# Design review: a nanobody against an Lrp-type ligand binding domain from Halobacteriales

The target is the ligand binding domain of an AsnC/Lrp family transcription regulator from Halobacteriales, possibly one domain of a longer protein. Proteins of this family bind DNA and often respond to small molecules such as amino acids. The binder is a 120-residue nanobody. Every structure and outcome below was computed by a structure prediction model; no assay has tested any of them. Each variant was built on the baseline, meaning the best-scoring design up to that point.

Target sequence: MAGTSDPDGSASRREGWPPGERIRELEREGRVDGYVPVLDYDALGMQTVLIRLCVEGDLEDVIAARPDRVTDAYETTGSYDAFLIARFDDLGELNGFLAGLSTDDRVTATTASVVLRTACEHEFARLLD

Starting nanobody sequence: QVQLQESGGGLVQAGGSLRLSCAASGSGYTLLYTGWYRQAPGKEREFVAGITSSGRTDYADSVKGRFTISRDNDTVYLQMNSLKPEDTAVYYCAALWQDEDYPADLHQYWGQGTQVTVSS

The site on the target combined helical residues from Leu91 to Thr103, a strand at Ala112 to Val114, and the loop residues Asp90 and Leu116. Much of it was nonpolar (Leu91, Leu94, Leu98, Ala99, Val114), with the polar Asn95 in its midst.

In the starting design, the binder's CDR1 residues Leu32 and Tyr33 covered the target's Leu91. CDR3 supplied most of the rest: Ala104 and Leu106 paired backbone to backbone with the target's Val114 and Ala112, and Gln108 hydrogen-bonded around Asn95. The framework residues Tyr37, Arg45 and Trp110 reached Asn95, Ala99, Ser102 and Thr103.

## Variant 1: p.Leu32Tyr + p.Tyr33Phe + p.Gln98Phe + p.Asp105Pro

In CDR1, Leu32 rested against the target's Leu91, and Tyr33 against Leu91, Gly92 and Asn95. In CDR3, Gln98 grazed Val114, and Asp105 grazed Ala112 and Ser113. The four swaps together were far inferior to the baseline by the score. The model no longer settled on a way of docking, so no new contacts could be read. One possible reason is the rigid proline, placed between the two CDR3 residues that paired with the target's strand.

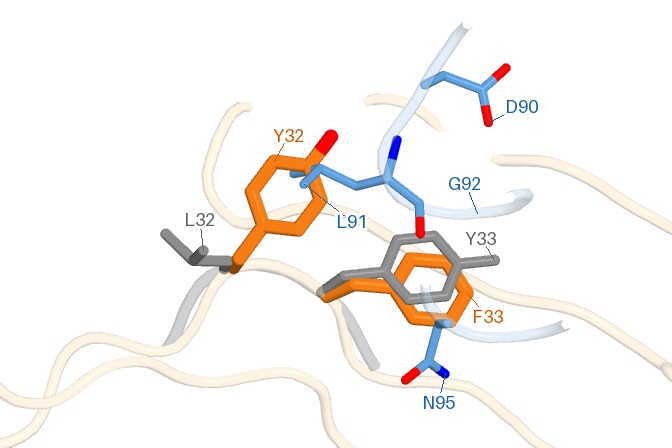
Binder swaps p.Tyr33Phe and p.Leu32Tyr near the target's Asp90, Leu91, Gly92 and Asn95, laid onto the earlier design's pose, with old side chains gray, new ones orange and target residues blue. Only one of the repeated predictions is pictured each time, with dashes for its possible hydrogen bonds; some don't hold up in repeat predictions, and the text doesn't count them.

## Variant 2: p.Tyr33Arg + p.Ala95Leu + p.Pro103Tyr + p.Ala104Ser

The starting design was still the baseline. Its Tyr33 covered Leu91, Gly92 and Asn95 of the target. In CDR3, Ala95 lightly touched Asn95, Pro103 skimmed Val114 and Leu116, and Ala104 paired with Val114's backbone while resting on Leu116. By the score this variant was inferior by a wide margin, and its predicted docking was too uncertain to interpret. Arg33 may have contributed, since it put a charge where an aromatic ring had covered the nonpolar Leu91.

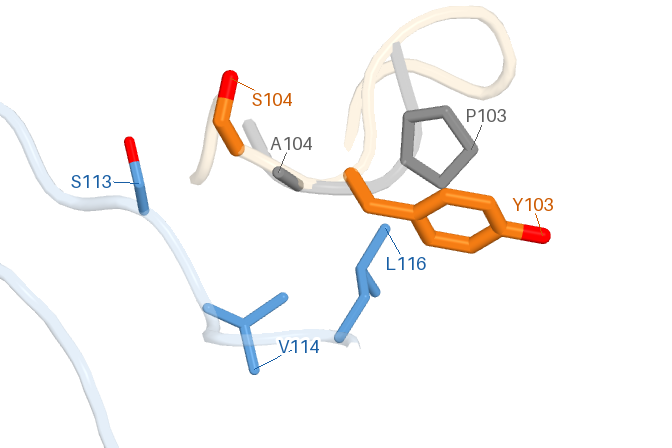
Binder swaps p.Ala104Ser and p.Pro103Tyr near the target's Ser113, Val114 and Leu116, laid onto the earlier design's pose.

## Variant 3: p.Ala104Phe + p.Asp105Tyr + p.Leu106Tyr + p.Gln108Phe

All four swaps fell in the part of CDR3 beside the target's strand and helix. Ala104 and Leu106 made the backbone pairings with Val114 and Ala112, and Asp105 brushed Ala112 and Ser113. Gln108's side chain hydrogen-bonded to Asn95 and to the backbone of Asn95 and Ala99, and also touched Leu98. The score put the variant far below the baseline, again with no dependable placement on the target. Four added aromatic rings may simply have crowded the site, though the swaps cannot be judged separately.

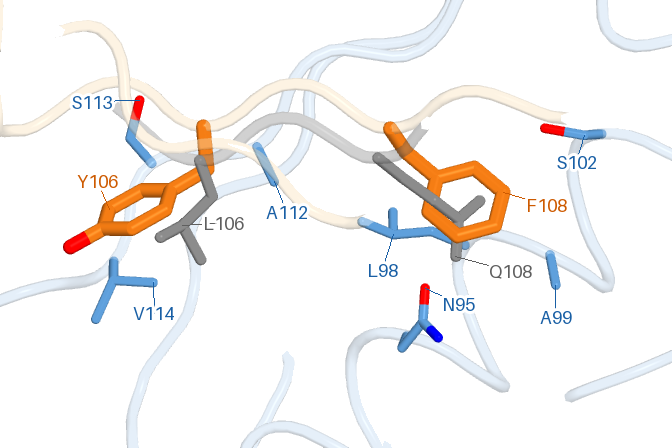
Binder swaps p.Gln108Phe and p.Leu106Tyr, with the target's Asn95, Leu98, Ala99, Ser102, Ala112, Ser113 and Val114.

## Variant 4: p.Gly35Ala

Gly35, in CDR1, made only slight contact with the target's Asn95. Swapped alone, it left the design level with the baseline by the score, and the starting design was kept. Ala35 made the same slight contact. Elsewhere, Ala94 lost its backbone hydrogen bond to Asn95 and Leu106 no longer rested on Ala112. An added methyl group is a small change, which fits the flat result.

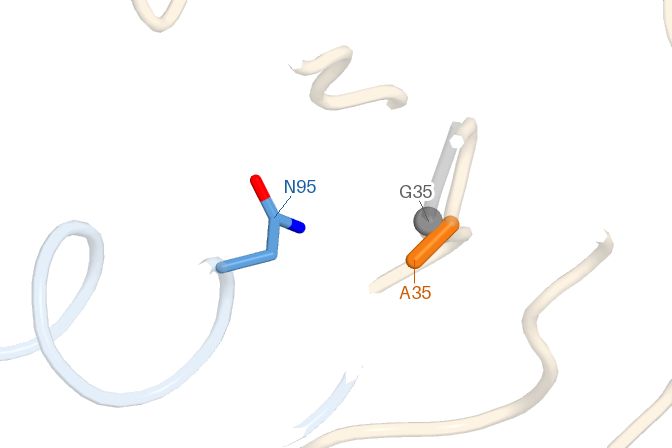
Binder swap p.Gly35Ala beside the target's Asn95.

## Variant 5: p.Tyr33Gln + p.Ala94Ser + p.Gln98Asn + p.Ala104Ser

Tyr33 covered the target's Leu91, Gly92 and Asn95. Ala94, in CDR3, hydrogen-bonded to Asn95 through its own backbone. Gln98 skimmed Val114, while Ala104 paired with Val114 and rested on Leu116. This combination proved far inferior by the score, and the model gave no trustworthy pose. Gln33 exchanged an aromatic ring for a polar chain over Leu91, a plausible but unisolated cause.

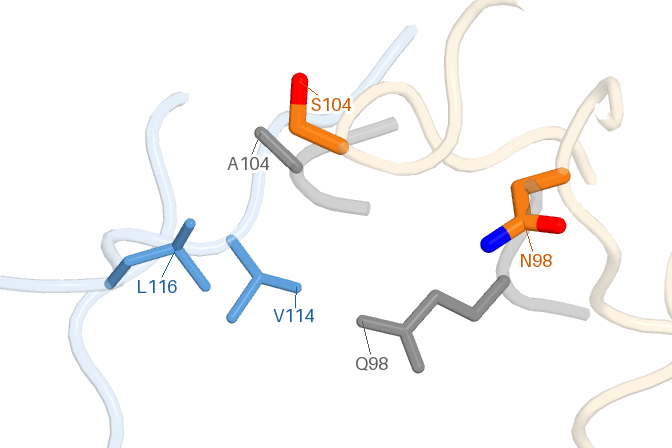
Binder swaps p.Ala104Ser and p.Gln98Asn near the target's Val114 and Leu116.

## Variant 6: p.Ala94Ile + p.Ala95Gly + p.Leu106Gln

Ala94 contributed its backbone hydrogen bond to the target's Asn95, which Ala95 also touched lightly. Leu106 paired with Ala112's backbone and laid its side chain on Ala112 and Val114. The score fell far short of the baseline's, and the binding mode dissolved into uncertainty. Gln106 would have set a polar side chain against two nonpolar residues, which may be part of the reason.

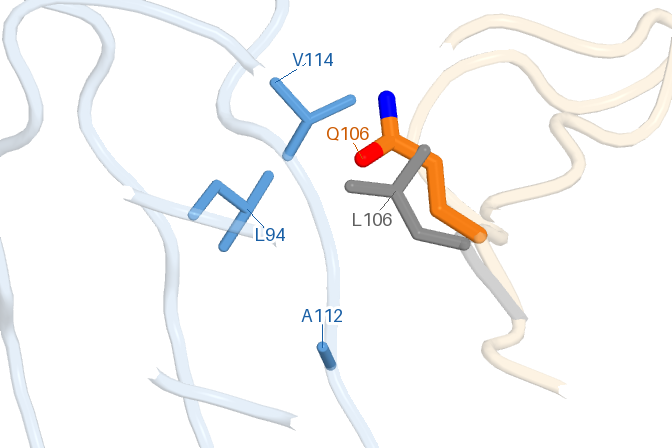
Binder swap p.Leu106Gln near the target's Leu94, Ala112 and Val114, laid onto the earlier design's pose.

## Variant 7: p.Leu96Ile + p.Glu100Arg + p.Gln108Phe

Leu96, in CDR3, rested on the target's Leu94. Glu100 had no steady contact, and Gln108 held its hydrogen bonds around Asn95 and Ala99. This variant was superior by the score and became the new baseline, carrying Ile96, Arg100 and Phe108 forward.

Ile96 touched Asn95 as well as Leu94, and Arg100 still touched nothing steadily. Phe108 gave up the hydrogen bonds and lay against Asn95, Leu98 and Ala99. Tyr37 gained contact with Asn95, while Leu32 lost its contact with Leu91. An aromatic ring suits the nonpolar Leu98 and Ala99, but the gain belongs to the three swaps jointly.

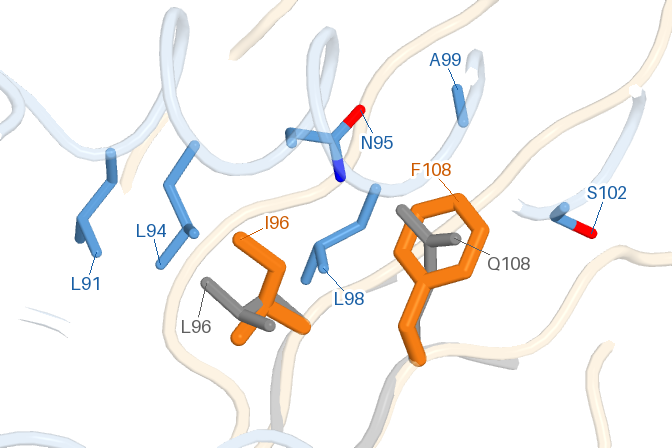
Binder swaps p.Gln108Phe and p.Leu96Ile, with the target's Leu91, Leu94, Asn95, Leu98, Ala99 and Ser102.

## Variant 8: p.Asp101Tyr

Asp101, in CDR3, had no steady contact with the target. Its swap to tyrosine scored about the same, neither superior nor inferior, and the baseline stayed as it was. Tyr101 found no steady partner either, although Leu32 regained its contact with the target's Leu91. A side chain facing away from the target would be expected to matter little.

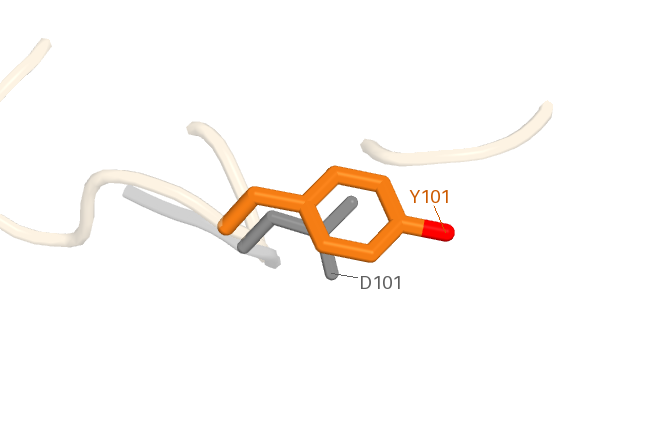
Binder swap p.Asp101Tyr, with no target residue close enough to be drawn.

## Variant 9: p.Tyr33Ala + p.Ile96Leu + p.Ala104Ile + p.Phe108Trp

Tyr33 covered the target's Leu91, Gly92 and Asn95. Ile96 rested on Leu94 and Asn95, Ala104 paired with Val114, and Phe108 lay on Asn95, Leu98 and Ala99. By the score, the baseline was superior by a large margin; the variant had no reliable pose. Ala33 removed the whole ring that covered Leu91, a likely contributor among four simultaneous swaps.

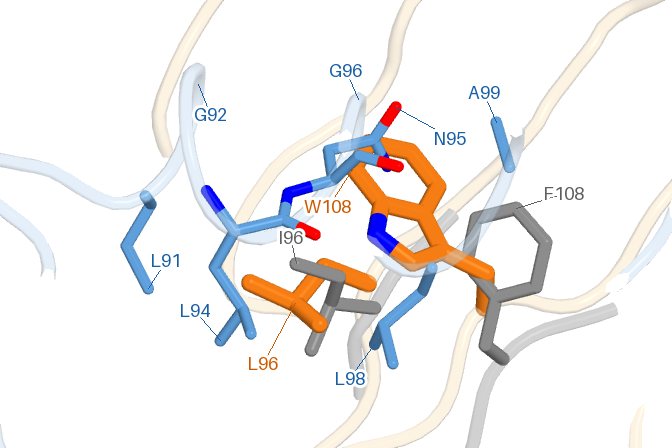
Binder swaps p.Phe108Trp and p.Ile96Leu near the target's Leu91, Gly92, Leu94, Asn95, Gly96, Leu98 and Ala99, laid onto the earlier design's pose.

## Variant 10: p.Ala94Asn

Ala94 reached the target's Asn95 only through a backbone hydrogen bond. Replacing it alone gave a design superior by the score, so Asn94 joined the baseline. The new side chain hydrogen-bonded to Asn95. Leu32 again rested on Leu91, while Tyr37 lost its packing against Asn95. A polar side chain facing a polar residue is a sensible match, and here the gain can be assigned to one swap.

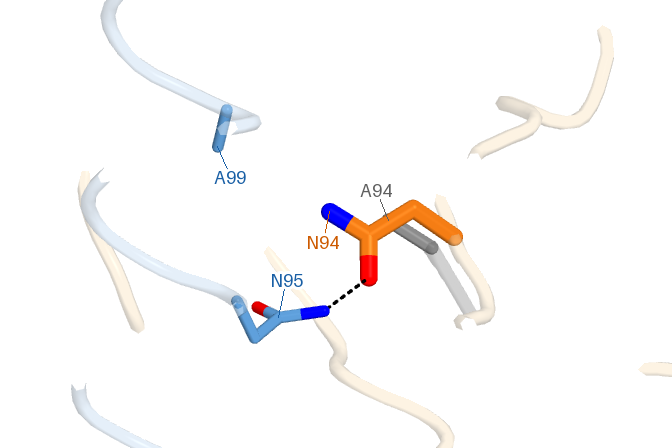
Binder swap p.Ala94Asn near the target's Asn95 and Ala99.

## Variant 11: p.Asp58Tyr + p.Ala104Gly + p.Phe108Gln

Asp58, in CDR2, grazed the target's Gly92. Ala104 paired with Val114 and rested on Leu116, and Phe108 now lay against Leu98, Ala99 and Ser102. The result was far inferior by the score, with no settled arrangement at the interface. Gln108 took away the ring covering Leu98 and Ala99, which may have cost something, but the other two swaps are equally open to suspicion.

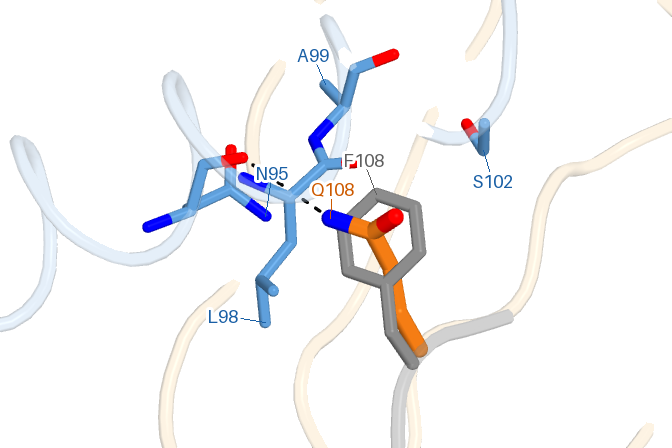
Binder swap p.Phe108Gln near the target's Asn95, Leu98, Ala99 and Ser102.

## Variant 12: p.Tyr33Gly + p.Asn94Arg + p.Pro103Val + p.Leu106Gly

Tyr33 covered Leu91, Gly92 and Asn95 of the target, and Asn94 hydrogen-bonded to Asn95. Pro103 skimmed Val114 and Leu116. Leu106 paired with Ala112's backbone and rested on Ala112 and Val114. The score dropped far below the baseline's, and the predicted complex lost its definition. The two glycines stripped away side chains that had covered nonpolar parts of the site, a probable share of the loss.

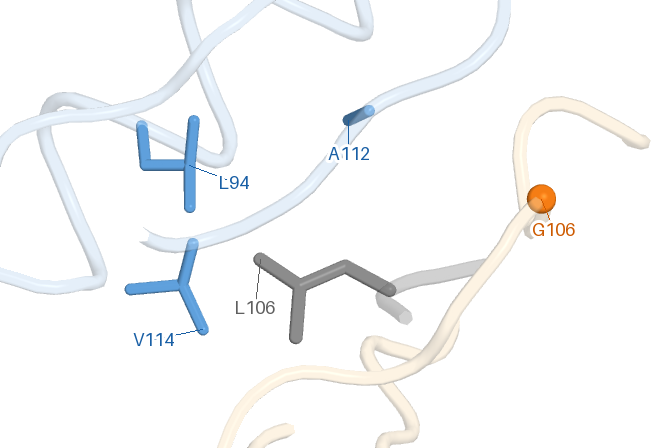
Binder swap p.Leu106Gly near the target's Leu94, Ala112 and Val114, laid onto the earlier design's pose.

## Variant 13: p.Leu32Thr

Leu32 rested on the target's Leu91, its only listed contact. This single swap was far inferior by the score, and the model could not place the binder with confidence. Threonine is smaller and more polar than leucine, so it likely covers Leu91 less well. That does not fully explain so large a drop, because variant 7 improved even as this contact slipped.

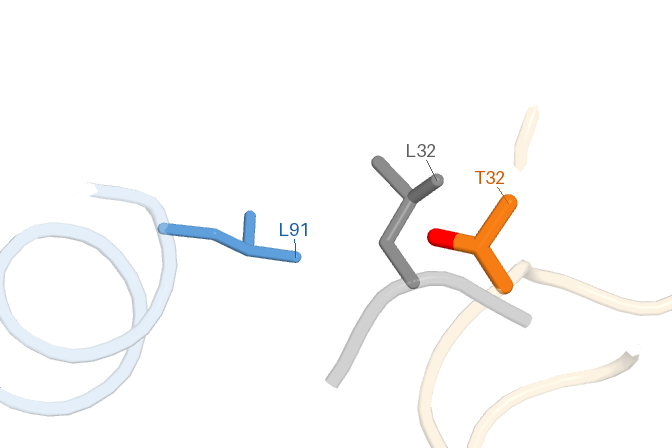
Binder swap p.Leu32Thr beside the target's Leu91.

## Variant 14: p.Leu32Ser + p.Ala104Leu + p.Leu106Gln

Leu32 covered the target's Leu91. Ala104 and Leu106 held the backbone pairings with Val114 and Ala112, and their side chains touched Leu116, Ala112 and Val114. Measured by the score, the variant was much inferior, and no firm pose emerged. Ser32 and Gln106 both placed polar groups against nonpolar target residues, which may have worked against docking.

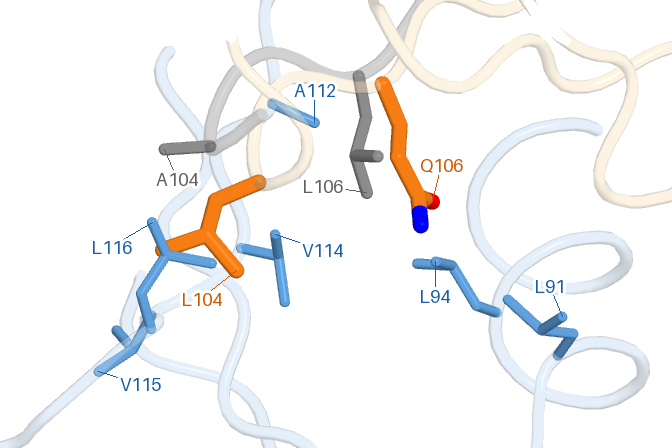
Binder swaps p.Leu106Gln and p.Ala104Leu near the target's Leu91, Leu94, Ala112, Val114, Val115 and Leu116, laid onto the earlier design's pose.

## Variant 15: p.Asn94Ala + p.Ile96Leu + p.His107Asp + p.Phe108Gln

Three of these swaps restored starting residues. Asn94 hydrogen-bonded to the target's Asn95, Ile96 rested on Leu94 and Asn95, and Phe108 on Leu98, Ala99 and Ser102. His107 had no steady contact. The score was far inferior, yet the contacts remained readable.

Ala94 returned to its backbone hydrogen bond, and Leu96 kept Ile96's contacts. Gln108 recovered its hydrogen bonds to Asn95 and to the backbone of Asn95 and Ala99, while still touching Leu98 and Ala99. Asp107 met nothing steadily. These contacts do not account for the size of the drop.

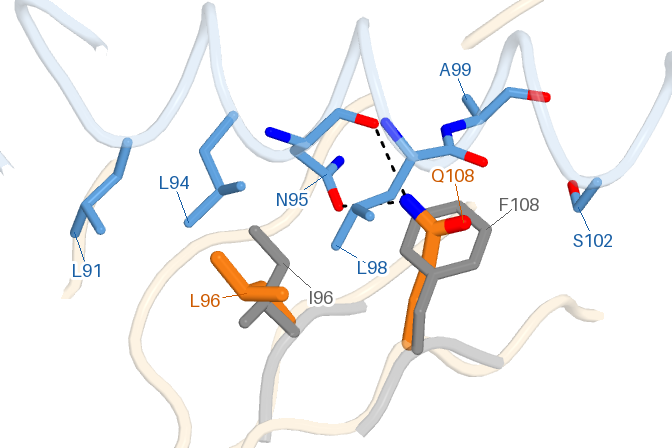
Binder swaps p.Phe108Gln and p.Ile96Leu, with the target's Leu91, Leu94, Asn95, Leu98, Ala99 and Ser102.

## Variant 16: p.Tyr33Leu + p.Asp58Phe + p.Pro103Tyr + p.Ala104Leu

Tyr33 covered the target's Leu91, Gly92 and Asn95, and Asp58 grazed Gly92. Pro103 skimmed Val114 and Leu116, where Ala104 also made its pairing and packing contacts. The variant ended far inferior by the score, its placement on the target unresolved. Tyr103 and Leu104 added bulk side by side near Val114 and Leu116, so crowding is one possible cause.

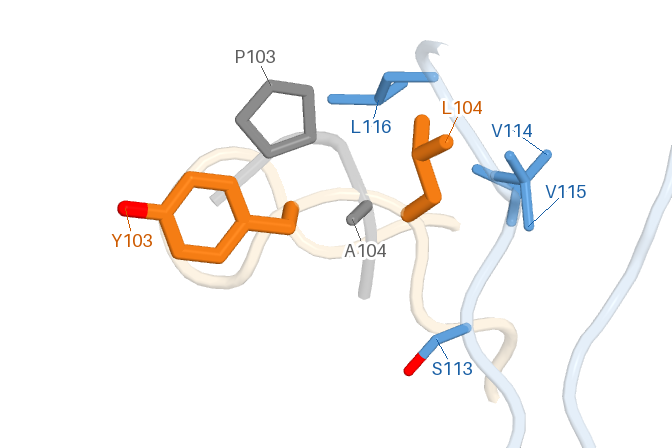
Binder swaps p.Ala104Leu and p.Pro103Tyr near the target's Ser113, Val114, Val115 and Leu116, laid onto the earlier design's pose.

## Variant 17: p.Tyr29Phe + p.Thr52Ser + p.Ser54Asn + p.Trp97Phe

None of the four old residues, Tyr29 in CDR1, Thr52 and Ser54 in CDR2, and Trp97 in CDR3, had a steady contact with the target. Together the swaps were superior by the score and were all carried forward. Ser52 now lightly touched the target's Leu91; the other three still had no steady contact. The contacts offer little explanation, and the gain cannot be assigned to any one swap.

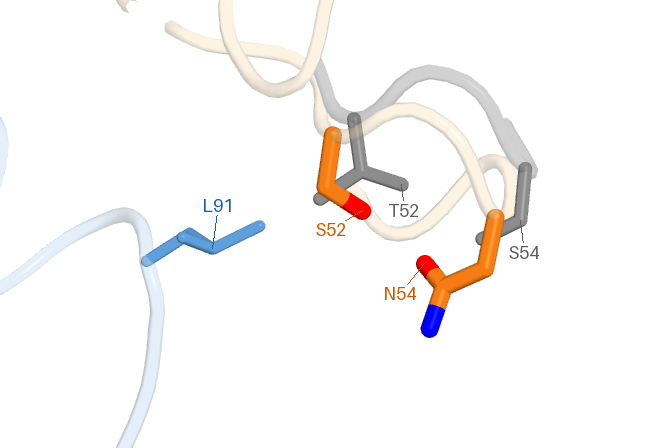
Binder swaps p.Thr52Ser and p.Ser54Asn near the target's Leu91.

## The resulting design

Variant 17 was the best design overall, far superior to the starting design by the score, with a confidently predicted interface. It combined the swaps from variants 7, 10 and 17.

Final nanobody sequence: QVQLQESGGGLVQAGGSLRLSCAASGSGFTLLYTGWYRQAPGKEREFVAGISSNGRTDYADSVKGRFTISRDNDTVYLQMNSLKPEDTAVYYCNAIFQDRDYPADLHFYWGQGTQVTVSS

Its Ile96 reached Leu94, Asn95 and Leu98 of the target, and Arg56 in CDR2 formed a salt bridge with Asp90.

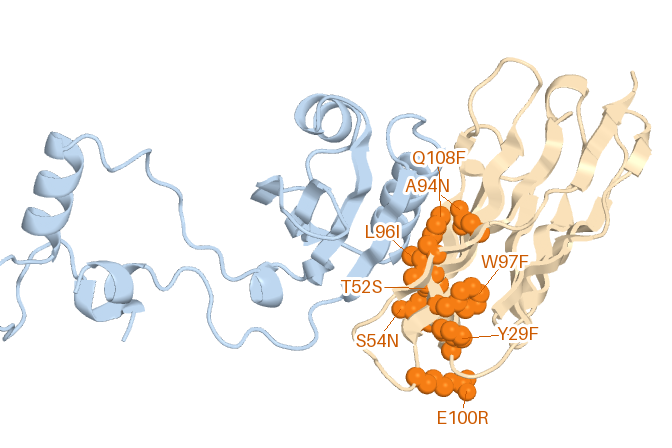
The whole final complex, with the target pale blue, the binder pale orange and the side chains that differ from the start shown as orange spheres.

## What this target wants from a binder

The predictions favor a nonpolar CDR1 contact on the target's Leu91. Leucine at position 32 is the best supported choice, since threonine alone was far inferior. Tyr33 is worth keeping: all six replacements sat in failing variants, though never alone.

Around the target's Asn95, the predictions favor asparagine at position 94, the clearest single gain. Beside it, isoleucine at 96 and phenylalanine at 108 suit the nonpolar Leu94, Leu98 and Ala99. Their benefit was seen only in combination, and Phe108 also appeared in the failed variant 3.

Along the strand, the predictions favor small Ala104 and nonpolar Leu106, whose backbones pair with Val114 and Ala112. Every variant that changed either was far inferior, but always with other swaps present. It is prudent to avoid bulk at 104 and polar or missing side chains at 106.

Arg56 opposite Asp90, and the framework contacts of Tyr37, Arg45 and Trp110, were never tested by substitution and are best left alone. Positions without steady contacts can still matter, as variant 17 showed, so they merit single swaps that would separate their effects.